The binder covers a mostly helical surface of a metal-binding protein from Photobacterium, where leucines lie among charged and polar side chains. The binder is a nanobody, numbered sequentially along its chain rather than by an antibody scheme.

Target sequence: MNQSIHAHTVLNLLLAEDAEYTLASLKHAVEAEYGEGVRFYTCSQQDLTFDALLSFLLDRQKVVLQGDMITANRERMCSH

Starting nanobody: EVQLVESGGGLVQAGGSLRLSCVASGISSLAFIMAWYRQPPGNERDWVATITPRNTYYADSVKGRFTVSRDNAKNTLYLQMNSLEPEDTATYYCWDFAPNIWGQGTLVTVSS

Modelled complex:
Amino acid sequence: MNQSIHAHTVLNLLLAEDAEYTLASLKHAVEAEYGEGVRFYTCSQQDLTFDALLSFLLDRQKVVLQGDMITANRERMCSH
Amino acid sequence: EVQLVESGGGLVQAGGSLRLSCVASGISSLAFIMAWYRQPPGNERDWVATITPRNTYYADSVKGRFTVSRDNAKNTLYLQMNSLEPEDTATYYCWDFAPNIWGQGTLVTVSS
């Protein structure tokens, strides 16, 4: 069943105290919880696939790749 | 239906070069995020390189020797491997984030 969830849900996964995600493991975790067809929204964008969401977050530096690990910088999605 | 097919592997002497290709079929364009991994004999799959729309990322062991690139017109991801070492011997896999799929792998053997 497809859902539309706020991008902040993904950021919260990455901000968890013991989070250790690669791109592959993050994708797996999100799909296990919300389904393969899950869509995302931010304050400025709607109906994003997970691939498009992560591309947007990387572009805005809300998430960072360090080696094969992905981490997040905390930020309100509706600020700025 | 999306499929990834790697090619370009083979036997090469240390110091040599290979270019791996990963052709995506069943889509009109490559995903935003794609990566290369490798699995050395008897070991776990290790990350090699990732490409995003704006950046490329590399494992420390391959920086300066390997280059990931893409050709959207051909739906193809590339890995240029230079200055190969015996430690680079592995089956190389491409990975596509969007459909979360892996290719079948292409074997690279580097002889000393």
């Amino acid at each position: 069943m497809n859902q539309s969830i706020h991008a902040h849900t993904v950021l919260n996964l990455l901000l968890a105290e013991d989070a250790e995600y690669t791109l592959a493991s993050l994708k797996h975790a999100v799909e296990a919880e919300y389904g393969e067809g899950v869509r995302f929204y931010t304050c400025s964008q709607q109906d994003l696939t997970f691939d498009a969401l992560l591309s947007f977050l990387l572009d805005r530096q809300k998430v960072v790749l360090q080696g094969d690990m992905i981490t997040a910088n905390r930020e309100r999605m509706c600020s700025h | 239906e999306v499929q990834l097919v790697e090619s370009g592997g083979g036997l090469v002497q240390a110091g040599g070069s290979l270019r791996l290709s990963c052709v995506a079929s069943g889509i009109s364009s490559l995903a935003f995020i794609m990566a290369w991994y490798r699995q050395p004999p008897g070991n776990e799959r290790d990350w090699v390189a990732t490409i995003t729309p704006r950046n490329t990322y590399y494992a420390d062991s391959v920086k300066g020797r390997f280059t990931v690139s893409r050709d959207n017109a051909k739906n193809t991801l590339y890995l240029q491997m230079n200055s190969l070492e015996p430690e680079d011997t592995a089956t190389y896999y491409c990975w596509d984030f969007a459909p979360n799929i892996w290719g079948q792998g292409t074997l690279v053997t580097v002889s000393s």

Every structure and outcome here comes from computation, and none has been measured in a laboratory. Each trial makes replacements in the binder and is compared with the reference, the best design up to that point.

## Trial 1: positions 52, 97 and 99

Should T52M, F97Y and P99I go into an affinity-maturation round? No; they are predicted to undermine binding.

In the reference, CDR2's T52 rests on target L58, and CDR3's P99 grazes target K27. Beside it, F97 nestles among target L23, K27, F50, D51 and L54. The variant has no reliable pose. A tyrosine hydroxyl may be unwelcome in that largely oily site, but the other replacements could be responsible.

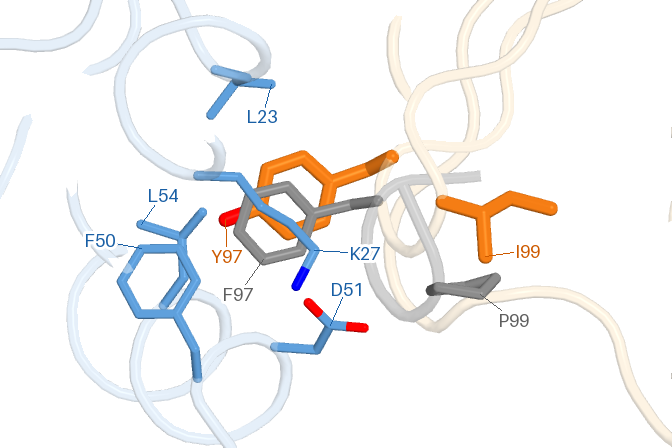
F97Y and P99I by target L23, K27, F50, D51 and L54, with old side chains gray, new ones orange and target residues blue. Only one of the repeated predictions is pictured each time, with dashes for its possible hydrogen bonds; only those that persist from model to model count as bonds in the text.

## Trial 2: positions 32, 50 and 54

Do F32Y, T50I and R54F improve complementarity? No, predicted binding worsens.

CDR1's F32 lies against target D51, A52 and S55. In CDR2, T50 skims target L23 and L65, while R54 forms a salt bridge with target D59. Phenylalanine cannot supply that charge, but with the variant's placement uncertain, no single replacement can be blamed.

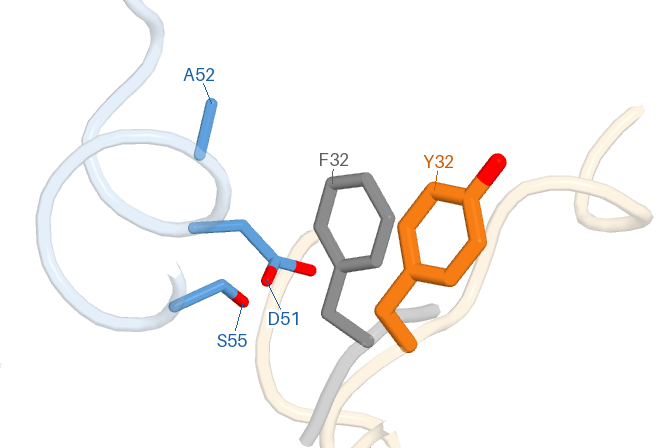
F32Y beside target D51, A52 and S55.

## Trial 3: positions 31, 95 and 97

Do A31Y, W95I and F97Q make a weaker binder? Yes, a far weaker one in the prediction.

CDR1's A31 only brushes target D51, but CDR3's W95 covers target L23 and A24, next to the site F97 fills. No dependable pose emerges, plausibly because both aromatic rings are taken from the patch around target L23.

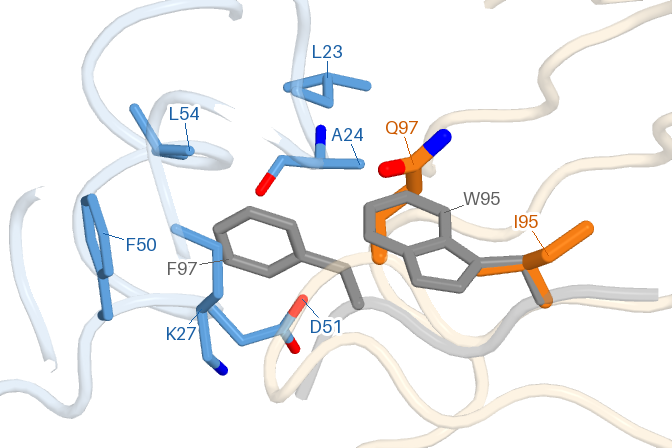
F97Q and W95I, laid onto the earlier pose, near target L23, A24, K27, F50 and L54.

## Trial 4: positions 53, 54 and 100

If P53K, R54K and N100D were made, would binding suffer? No, it is predicted to improve.

CDR2's P53 hardly reaches target S55, whereas K53 makes a backbone hydrogen bond to it, perhaps because lysine has the amide hydrogen that proline lacks. K54 trades the salt bridge with target D59 for a backbone hydrogen bond, and binder N55 gains a hydrogen bond to D59 too. In CDR3, position 100 shifts its faint contact from target K27 to A24, and F97 loses its backbone bond to K27. Better CDR2 anchoring may outweigh that loss. All three replacements enter the reference.

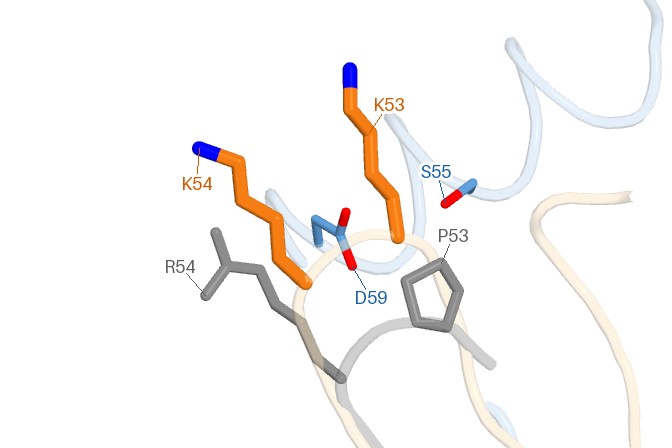
R54K and P53K beside target S55 and D59.

## Trial 5: positions 32, 33 and 54

What do F32D, I33V and K54I mean for target engagement? Probably no real change, by the prediction.

D32 keeps the backbone bond to target D51 but brings a like charge close to it. V33 preserves the isoleucine's contacts with target D51, L54 and S55. I54 still leans on target D59, without the backbone bond. New packing by binder T52 on target S55 and binder A98 on D51 may compensate. The reference stays.

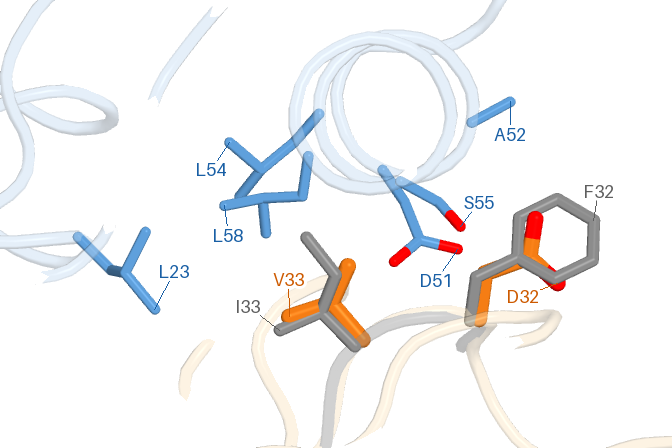
I33V and F32D near target D51, A52, L54 and S55.

## Trial 6: positions 32 and 57

Do F32L and Y57N belong in a maturation round? No; they are predicted to undermine binding severely.

Both remove rings: F32's from the target helix at D51, A52 and S55, and Y57's from CDR2, where it lightly touches target L58. The variant cannot be placed reliably, so the cost of each is unclear.

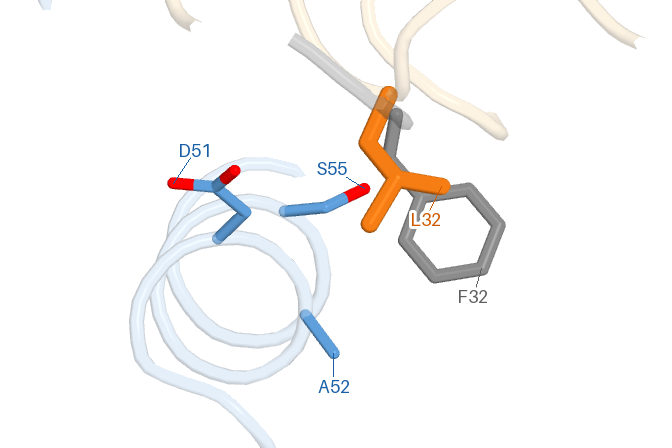
F32L beside target D51, A52 and S55.

## Trial 7: positions 32 and 54

Do F32D and K54R improve the fit? No, predicted binding is about the same.

D32 again keeps its backbone bond to target D51 and packs against S55. R54 touches target D59 without recovering the salt bridge, and binder T52 slips off target L58. The contacts do not explain why an aspartate is tolerated so near D51. Neither replacement is kept.

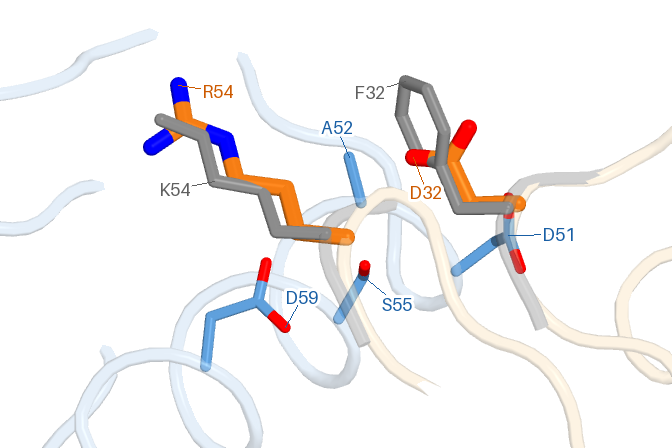
F32D and K54R near target D51, A52, S55 and D59.

## Trial 8: position 32

Does F32I alone weaken the binder? Yes, it is predicted to be weaker.

The flat ring over target D51, A52 and S55 gives way to a branched side chain, and no trustworthy pose remains. Hydrophobicity alone seems insufficient here.

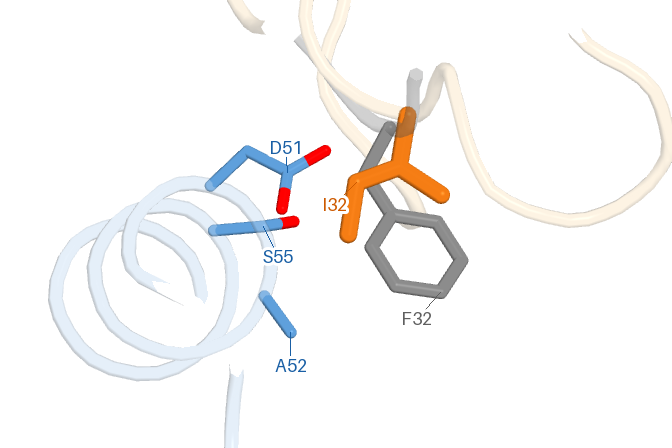
F32I beside target D51, A52 and S55.

## Trial 9: positions 55 and 57

Would binding suffer with N55R and Y57F? No, the prediction is that it improves.

N55 hydrogen-bonds to target D59; the longer R55 bonds to that residue's backbone and packs against both D59 and Q61. Where Y57 merely brushes target L58, F57 settles onto L58 and L65, perhaps because a ring without a hydroxyl suits these leucines. Binder F97 also regains its backbone bond to target K27. The pair joins the reference.

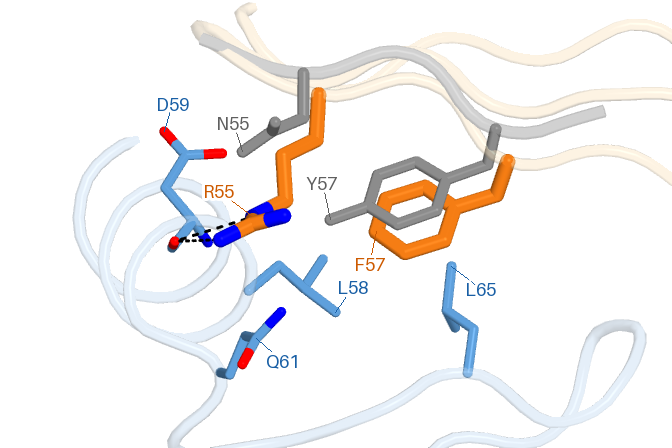
N55R and Y57F among target L58, D59, Q61 and L65.

## Trial 10: positions 32 and 53

What follows for engagement from F32L and K53Y? Much weaker engagement is predicted.

L32 still touches target D51, A52 and S55 but loses the backbone bond to D51, while Y53 keeps the one to S55. The lost bond may matter, though it hardly explains so large a drop. Both trials containing F32L fare very poorly, but neither isolates it.

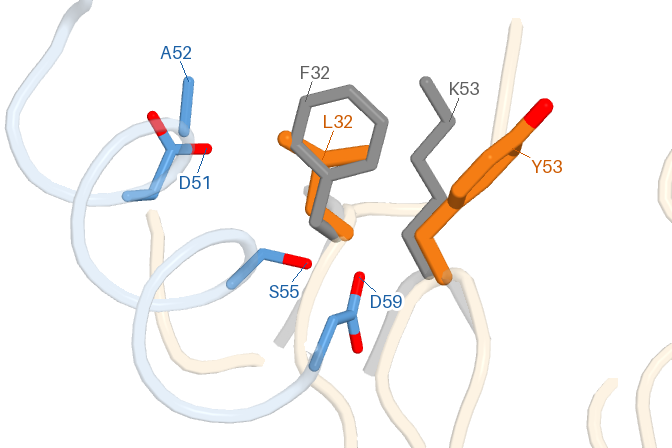
F32L and K53Y near target D51, A52, S55 and D59.

## Trial 11: position 32

Should F32S go forward to maturation? No; it is expected to undermine binding.

Serine retains the backbone bond to target D51 and adds another hydrogen bond to it, but gives up the ring's packing on D51, A52 and S55. The extra bond apparently cannot repay that loss.

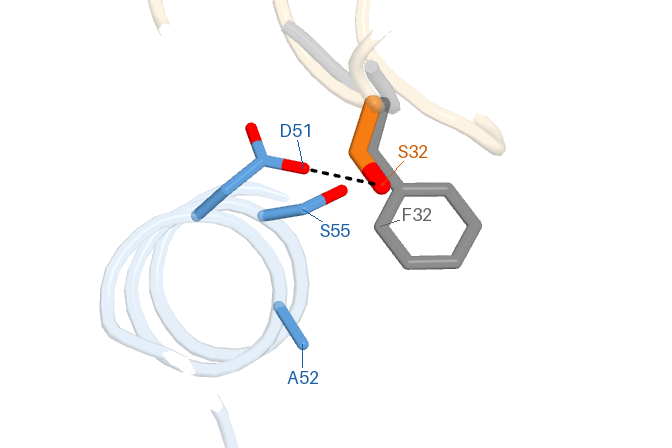
F32S beside target D51, A52 and S55.

## Trial 12: position 32

Does F32K improve complementarity? No, computed binding worsens.

A lysine might seem a natural partner for target D51, yet K32 scarcely reaches it. Both the backbone bond and the packing along the helix disappear, suggesting that fit matters more here than opposite charge.

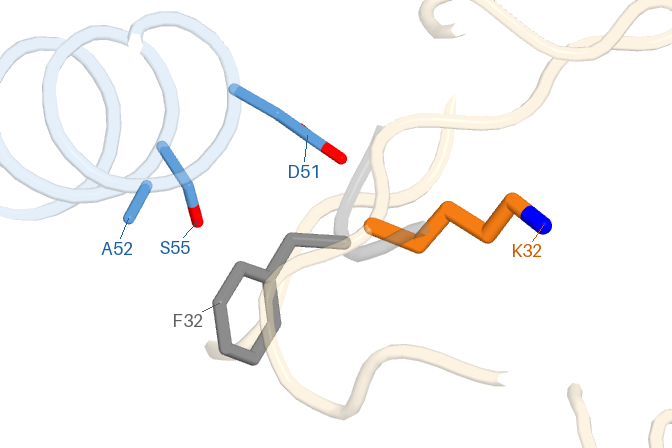
F32K beside target D51, A52 and S55.

## Trial 13: position 99

Does P99L make a weaker binder? Not weaker; it is predicted to be stronger.

P99 only grazes target K27, and L99 has no lasting contact with the target, so its own contacts do not explain the gain. Removing proline may let CDR3 settle more favorably. P99L is carried forward.

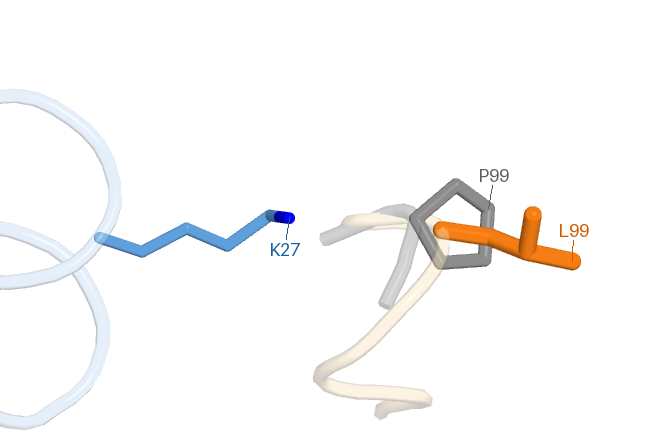
P99L near target K27.

## Trial 14: positions 57 and 97

If F57T and F97D were made, would binding suffer? Yes, it is predicted to suffer greatly.

Threonine offers far less surface than F57 to target L58 and L65, and aspartate brings a charge to the site lined by target L23, F50 and L54. No credible pose is found, probably because both hydrophobic anchors go at once.

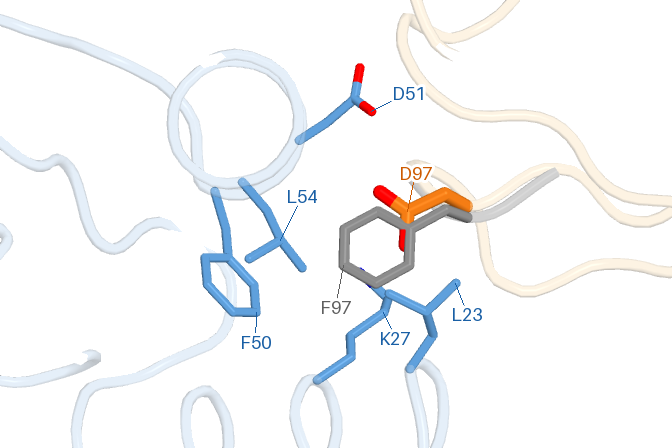
F97D, laid onto the earlier pose, among target L23, K27, F50, D51 and L54.

## Trial 15: positions 33, 97 and 98

How do I33F, F97I and A98T affect engagement? It is expected to become far weaker.

I33 sits against target L54 and S55, F97 also touches L54, and A98 lies on target D51 with a backbone bond to K27. The variant has no settled pose. Enlarging positions 33 and 98 while shrinking 97 may spoil a close fit, though the effects cannot be separated.

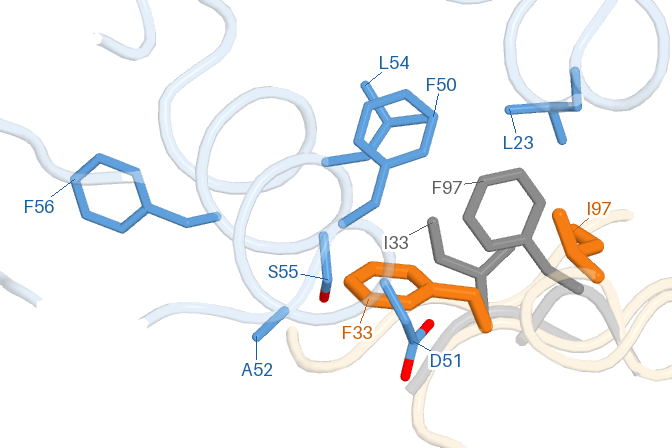
I33F and F97I, laid onto the earlier pose, near target L23, F50, D51, L54 and S55.

## Trial 16: positions 50, 98 and 100

Do T50G, A98W and D100G merit a place in maturation? No; predicted binding declines.

In the current reference, T50 packs on target L65, while D100 lies against target K27 and hydrogen-bonds to H28. Neither glycine holds a steady contact. W98 keeps alanine's contacts and also reaches target T49, but this apparently does not offset the losses.

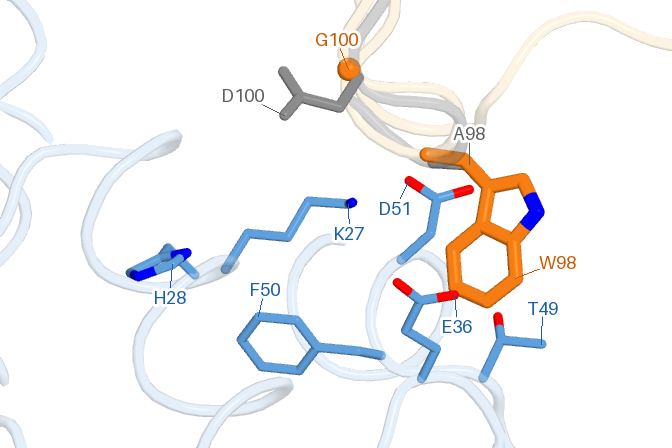
A98W and D100G near target K27, H28, T49 and D51.

## Trial 17: position 55

Does R55S improve complementarity? No, predicted binding is essentially unchanged.

Serine gives up arginine's packing on target D59 and Q61 but hydrogen-bonds to D59 through both backbone and side chain. Bonding to D59 may matter more here than length or charge. The reference keeps R55.

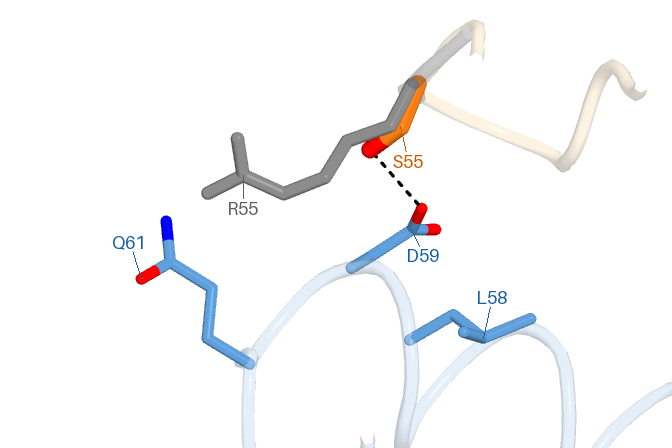
R55S beside target L58, D59 and Q61.

## What the predictions favor

The best design carries P53K, R54K, N55R, Y57F, P99L and N100D. Its predicted binding is far better than the starting nanobody's, although the modelled interface is only moderately certain.

Final nanobody: EVQLVESGGGLVQAGGSLRLSCVASGISSLAFIMAWYRQPPGNERDWVATITKKRTFYADSVKGRFTVSRDNAKNTLYLQMNSLEPEDTATYYCWDFALDIWGQGTLVTVSS

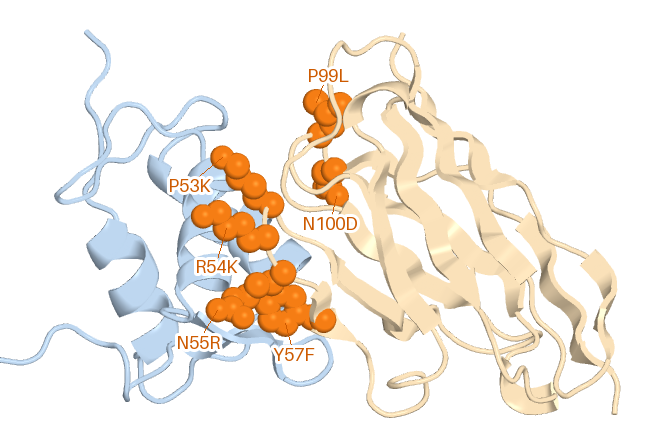
The final complex, with the target pale blue, the binder pale orange and side chains that differ from the start as orange spheres.

The predictions favor aromatic cover for the target's hydrophobic patches: binder F97 among target L23, F50 and L54, W95 on L23 and A24, and F57 on L58 and L65. Every variant replacing F97 fares worse, though always alongside other replacements. Framework W47, never varied, rests on target G67 and D68.

Along target D51 to S55, they favor F32 and a compact aliphatic residue at 33, both with backbone bonds to D51. Aspartate at 32 is tolerated in combination, but isoleucine, serine and lysine each lower predicted binding, and leucine is suspect.

Around target S55 and D59, they favor CDR2 hydrogen bonds, with lysine at 53 and arginine or serine at 55; a salt bridge from 54 appears dispensable. Near target K27 and H28, they favor retaining A98 and D100, with leucine rather than proline at 99. The main things to avoid are stripping rings from the hydrophobic patches and giving up packing for a charge that merely looks complementary.